The target was large ribosomal subunit protein bL21.

Target sequence: MYAVVASGGKQHRVAVGDVVDVELLSGEPGAAVNLPALLLVDGESVTHDADALASVAVTAEVVGVVKGPKIRIHKFKNKTGYHKRQGHRQKLTRLKVTGIETGKA

Starting minibinder sequence: SFHMSLAMRIRAIENTFAEAMRAYKKDGKPIFDRKERILNRVIERYRDDIERASSAVELIDLIVEIVNENMQ

Predicted complex (target, then binder):
């Protein structure tokens, strides 16, 4: 069973027990969070109706804050446009998915 | 076998965009001031891929990719 959840402007496919890194949240390690379900997949059944999804609860526990990969934005060989170099590592919240609860199987 | 008509697949994409827009708010307001016509263009761009998906997992991976790339 999988769900597609929304967090921080991005969508993530998750199953119970998965560890996912999402856009930074304000929760502390051990905090419980609920993730809005955008889709539910159970075998070959895809639930996409908003009323049915309102009864779906995706729960996760905050593991901690991690840093994502270093992002470099240097694409141009000559003076052909944007040329900017940034040593930025995006902070992410690591979550462990603890449950996907449906209102009806 | 996976049975989901093209119309239902398009519905799933439309609903995913709508739910994502509702989920992404700042100070109780939507982050994007976006017109629904963008959704029609995205569906037409990906129509062949949407129709070809042969499993539920393949379809939802495609939907995630589409929504992630087109939610700004």
């Amino acid at each position: 069973m999988y769900a597609v959840v929304a967090s921080g402007g991005k969508q993530h496919r998750v199953a119970v027990g998965d560890v996912v890194d999402v856009e930074l949240l304000s929760g502390e390690p051990g905090a419980a969070v609920n993730l809005p379900a955008l889709l539910l997949v159970d075998g070959e059944s895809v639930t996409h109706d908003a009323d049915a999804l309102a009864s779906v609860a995706v729960t996760a526990e905050v593991v901690g804050v991690v840093k994502g990969p270093k992002i470099r934005i240097h694409k141009f060989k000559n003076k052909t446009g944007y040329h900017k170099r940034q040593g930025h590592r995006q902070k992410l919240t690591r979550l462990k998915v603890t449950g996907i609860e449906t209102g009806k199987a | 076998s996976f049975h989901m008509s093209l119309a239902m697949r398009i519905r799933a994409i439309e609903n995913t965009f709508a739910e994502a827009m509702r989920a992404y708010k700042k100070d109780g307001k939507p982050i994007f001031d976006r017109k629904e016509r963008i959704l029609n263009r995205v569906i037409e761009r990906y129509r062949d891929d949407i129709e070809r998906a042969s499993s539920a997992v393949e379809l939802i991976d495609l939907i995630v990719e589409i929504v992630n790339e087109n939610m700004q």

Every structure and every effect on binding described here came from computational prediction, and none was measured.

The first design carried N68->L, in helix 3 of the binder. Taken alone, this variant was predicted to bind less tightly than its parent, the starting sequence. N68 had rested against the target's Q11 and formed hydrogen bonds with it, including to its backbone. With leucine, the binder could not be placed reliably on the target. Leucine is close to asparagine in size, but its side chain cannot hydrogen-bond, which was the likely problem.

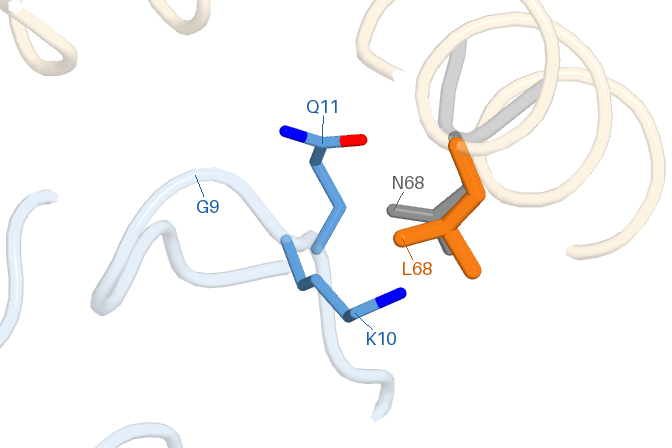
N68->L laid onto the parent's pose, with the old side chain in gray, the new one in orange and target residues G9, K10 and Q11 in blue. The close-ups each come from a single predicted structure, whose polar contacts are dashed; some don't hold up in repeat predictions, and the text doesn't count them.

N68->I versus the same parent: the predicted advantage in binding went to the parent. Isoleucine, like leucine, offered only hydrocarbon where asparagine had offered an amide to the target's Q11, and again no dependable binding mode emerged. Together, the two results suggested that the polar group mattered here.

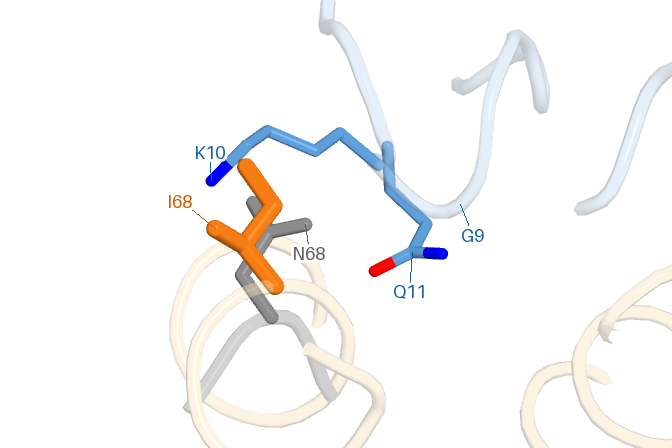
N68->I overlaid on the parent's pose, beside target residues G9, K10 and Q11.

M4->E, in the loop near the binder's N-terminus, was expected to weaken binding. Methionine had lain against the target's V46 and H48, while the glutamate variant's position on the target was too uncertain to read contacts from. A charged group is costly to pull out of water, so it was probably a poor substitute next to a valine.

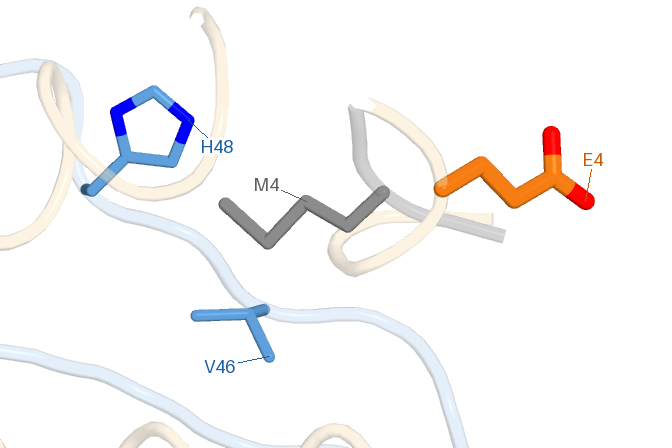
M4->E laid onto the parent's pose, with target residues V46 and H48.

On its own, A20->Y in helix 1 gave a design that was modelled as a looser binder than the parent. The alanine had only grazed the target's Q11 and L38. Such light contact can look like room to grow, but with tyrosine the prediction no longer settled on a clear arrangement, perhaps because the ring did not fit.

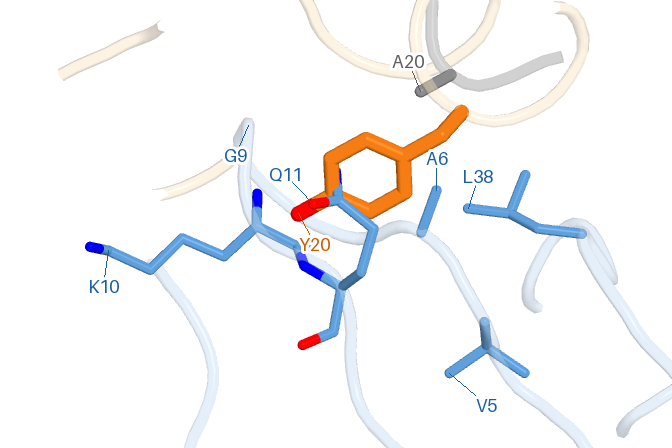
A20->Y overlaid on the parent's pose, among target residues including A6, Q11 and L38.

E19->N, also in helix 1, set against the parent: a large predicted advantage to the variant. Glutamate had merely brushed the target's L38 and A50. Asparagine packed against L38 and hydrogen-bonded to the backbones of the target's L38 and H48. Its shorter, neutral side chain can both donate and accept hydrogen bonds, which probably suited this exposed backbone better than a carboxylate that can only accept them.

Nearby, the binder's A20 settled against target L38, and the binder's N15 traded a hydrogen bond to the backbone of target H48 for packing against that residue. The binder's V64 lost touch with target Q11. This design became the parent.

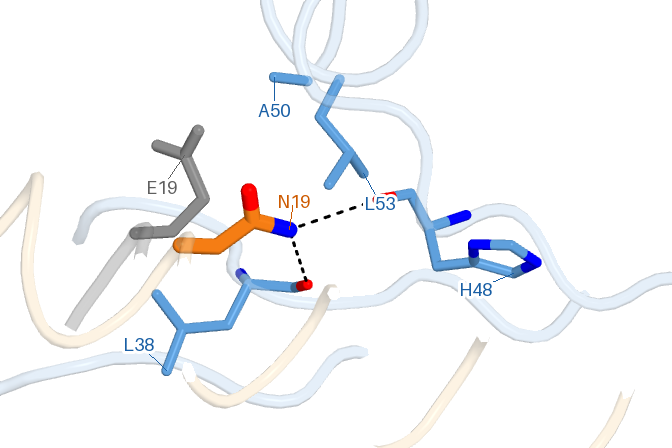
E19->N with target residues L38, H48, A50 and L53.

A20->N, made on this new parent, was expected to weaken binding greatly. Alanine had leaned on the target's L38. Asparagine kept that contact and also reached the target's Q11, packing against it and forming a hydrogen bond. Further hydrogen bonds appeared from the backbone of binder S1 to target E44, and from binder Y24 to the backbone of target G9. These gains did not explain the result, though a bigger residue may have crowded a close approach between the chains.

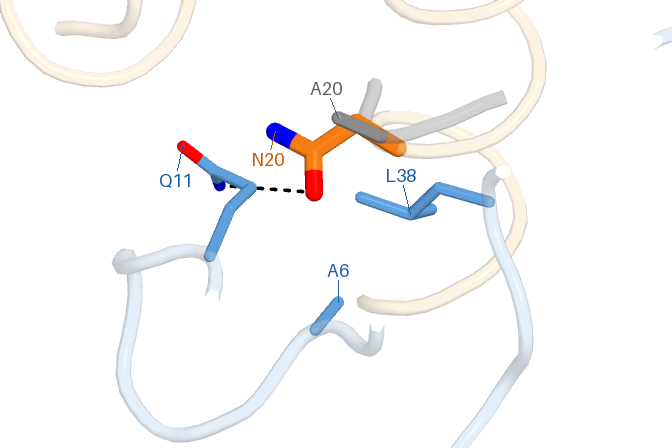
A20->N with target residues A6, Q11 and L38.

Taken alone, the A56->P variant was predicted to bind about as tightly as the parent. This helix 3 position touched the target's loop residue E44 with either side chain. Proline often disrupts helices, but it tends to be tolerated near their beginnings, which may have applied here. The mutation was not carried forward.

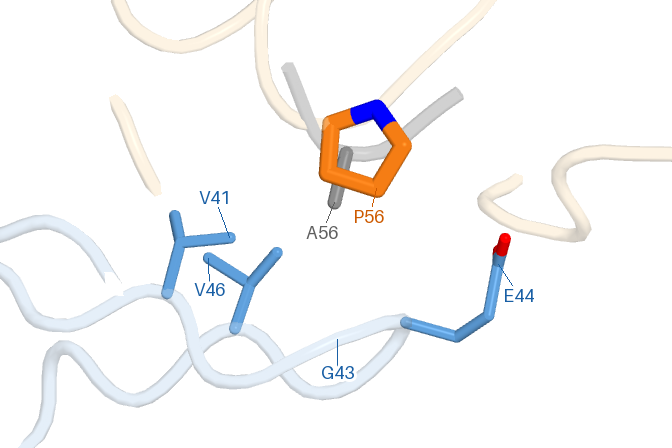
A56->P with target residues V41, G43, E44 and V46.

R22->D in helix 1 versus the parent: a tie in predicted binding. Arginine had made only glancing contact with the target's A50, and aspartate made no lasting contact at all. Since even reversing the charge made little difference, this position probably contributed little to the interface. The parent kept R22.

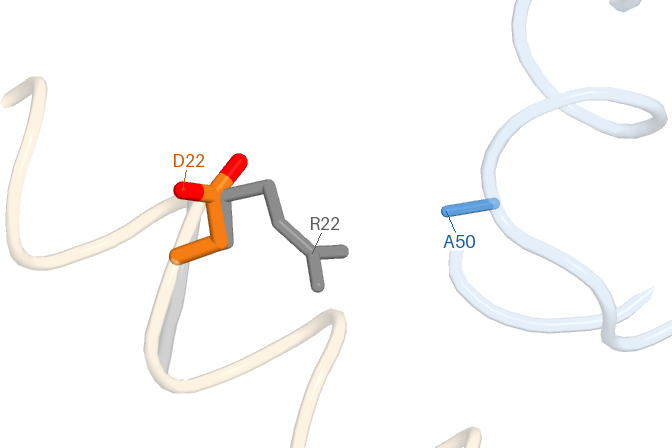
R22->D with target residue A50.

D61->E, in helix 3, was expected to reduce binding. Aspartate and glutamate each lay against the target's R13 and formed a salt bridge with it, so the contacts offered no explanation. Glutamate's extra methylene may have made the geometry less comfortable, or added flexibility that had to be given up on binding.

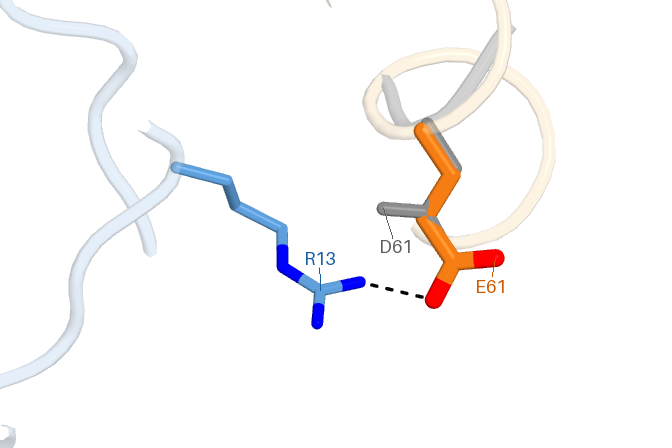
D61->E with target residue R13.

By itself, A23->L in helix 1 was predicted to loosen the binder's hold relative to the parent. Both residues sat against the target's P36, and leucine found no new partner for its extra carbons. The cause was not evident from the contacts, although alanine may already have filled the available space.

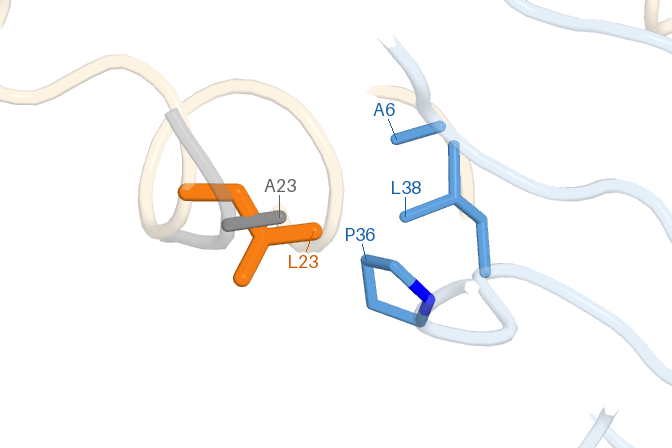
A23->L with target residues A6, P36 and L38.

I60->K in helix 3, compared with the parent: the computed advantage lay with the parent. Isoleucine had nestled among the target's V4, R13, L39 and V41, a largely hydrophobic patch on its strands. Lysine kept V4, L39 and V41 and reached the target's Y2, while the binder's V64 gained contact with target R13. However, lysine also brought a positive charge close to that arginine. Repulsion, along with the cost of placing a charge on a greasy surface, probably outweighed the added packing.

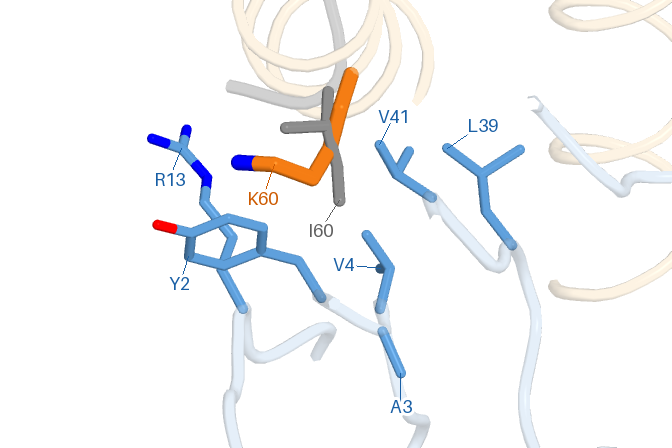
I60->K with target residues including Y2, V4, R13, L39 and V41.

A20->L was expected to weaken binding sharply. Where alanine had contacted the target's L38, leucine pressed on both L38 and Q11. The binder's Y24 lost its hydrogen bond to target Q11 and gained one to the backbone of target G9. With aromatic, polar and aliphatic replacements all faring poorly, size looked a likelier cause than polarity.

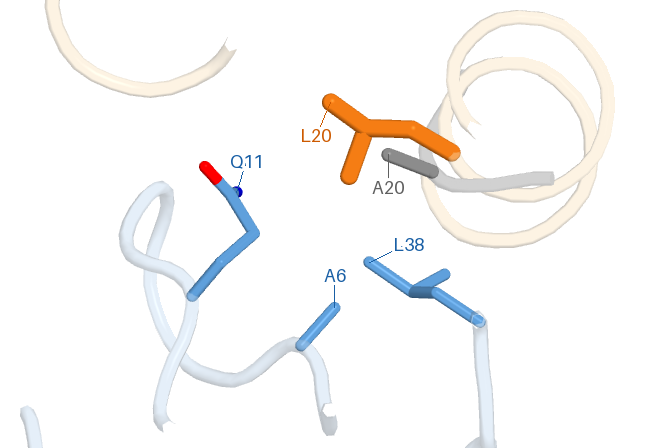
A20->L with target residues A6, Q11 and L38.

Taken alone, I63->H in helix 3 gave a variant predicted to bind far less tightly than the parent. Isoleucine had covered the target's L39, whereas histidine left it and hydrogen-bonded to the target's Q11. Packing was also lost between binder I60 and target V4, and between binder N68 and target Q11. The new polar contact apparently could not make up for the hydrophobic one it replaced and the loosening around it.

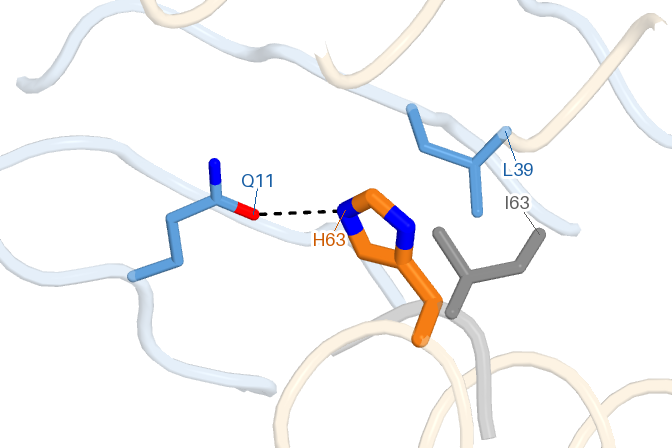
I63->H with target residues Q11 and L39.

I60->M versus the parent: the predicted advantage in binding went to the variant. Methionine retained isoleucine's contacts with the target's V4, R13, L39 and V41, and extended to its Y2. Lysine had reached that tyrosine too, but methionine did so without putting a like charge beside R13. A long, flexible, uncharged side chain seemed to suit this broad patch. The design, now carrying E19->N/I60->M, became the parent.

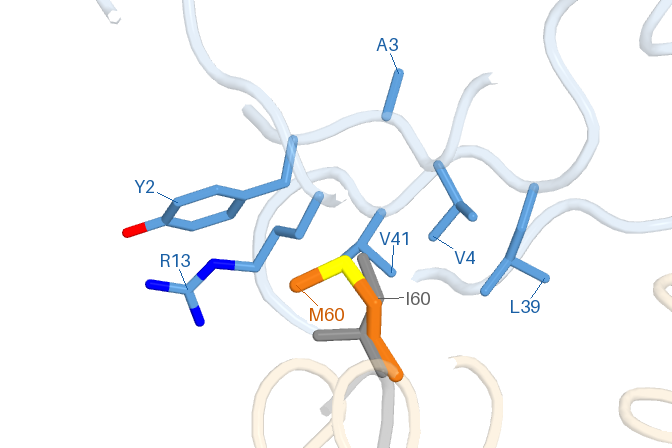
I60->M with target residues including Y2, V4, R13, L39 and V41.

A20->T was expected to bind more weakly than this parent. Threonine added contact with the target's Q11 to the existing one with L38, but its neighbors in helix 1 lost theirs: binder T16 came away from target L38, and binder A23 from target P36. Even this modest increase in bulk may have kept the helix from lying flush against the target.

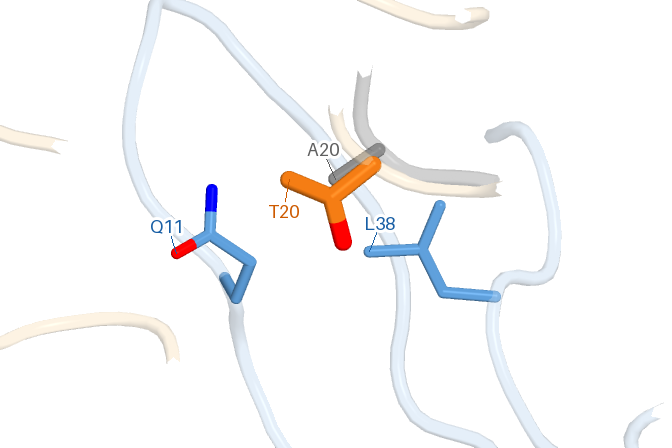
A20->T with target residues Q11 and L38.

On its own, V57->L in helix 3 was modelled as binding about as well as the parent. Leucine rested on the target's Y2 just as valine had. New contacts appeared between binder F2 and target E44, and between binder M60 and target A3, without any clear benefit. Either hydrophobic residue seemed adequate beside the tyrosine ring, and V57 stayed.

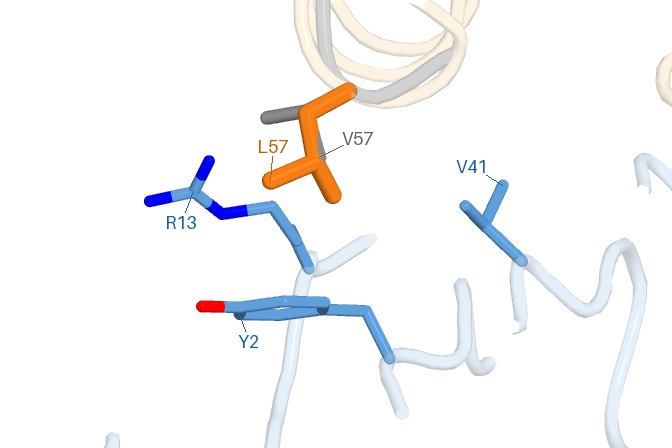
V57->L with target residues Y2, R13 and V41.

N70->V, near the end of helix 3, set against the parent: the variant came out ahead in predicted binding. Neither asparagine nor valine made consistent contact with the target, so the contacts could not account for this. An indirect effect on the helix that carries the binder's V67 and N68 was one possibility. The mutation was kept, making E19->N/I60->M/N70->V the parent.

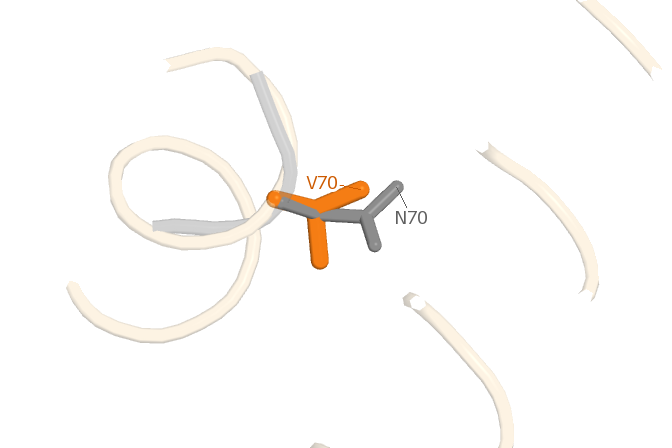
N70->V, with no target residue close enough to be drawn.

I38->R, in the binder's helix 2, was expected to leave binding as it was. Neither side chain engaged the target in a sustained way, which was probably why swapping a hydrophobic residue for a charged one mattered so little. The parent kept I38.

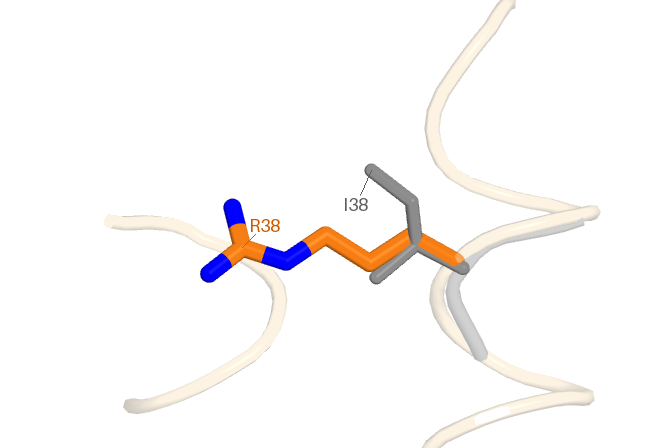
I38->R, with no target residue near enough to be shown.

The best design overall was E19->N/I60->M/N70->V. It had a confidently modelled interface and was predicted to bind far better than the starting sequence.

Its sequence was: SFHMSLAMRIRAIENTFANAMRAYKKDGKPIFDRKERILNRVIERYRDDIERASSAVELMDLIVEIVNEVMQ

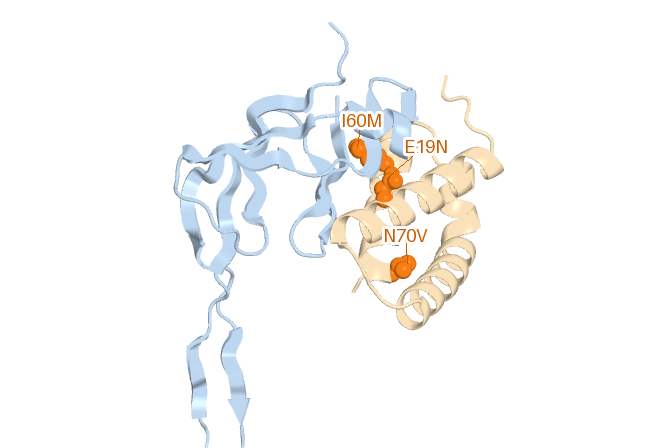
The whole final complex, with the target in pale blue, the binder in pale orange and the side chains changed by E19->N/I60->M/N70->V as orange spheres.

Along the binder's helix 1, the predictions favored hydrogen bonds to the target's backbone and small side chains beside them. Asparagine at position 19, bonding to the backbones of target L38 and H48, gave the largest predicted gain. Alanine was preferred at position 20, against target L38, over every larger residue tried, and at position 23, against target P36, over leucine. The binder's N15 and Y24 also made hydrogen bonds, the former to target H48 and the latter to target K10 and Q11, though neither was varied.

Along helix 3, the predictions favored hydrophobic cover for the target's strands: methionine at position 60 for the patch around target Y2, V4, L39 and V41, and isoleucine at position 63 for target L39. The preferred polar residues were aspartate at 61, for the salt bridge to target R13, and asparagine at 68, for hydrogen bonding to target Q11. Valine was favored over asparagine at 70 for reasons that remained unclear, while the mutations tried at binder positions 22, 38, 56 and 57 made little difference.

The predictions argued against added bulk at binder positions 20 and 23, glutamate at 4 or 61, a positive charge at 60, histidine at 63 and a purely hydrophobic side chain at 68. Extra contact with target Q11 was no shortcut either, since every design that reached it from position 20 or 63 was predicted to bind more weakly than its parent.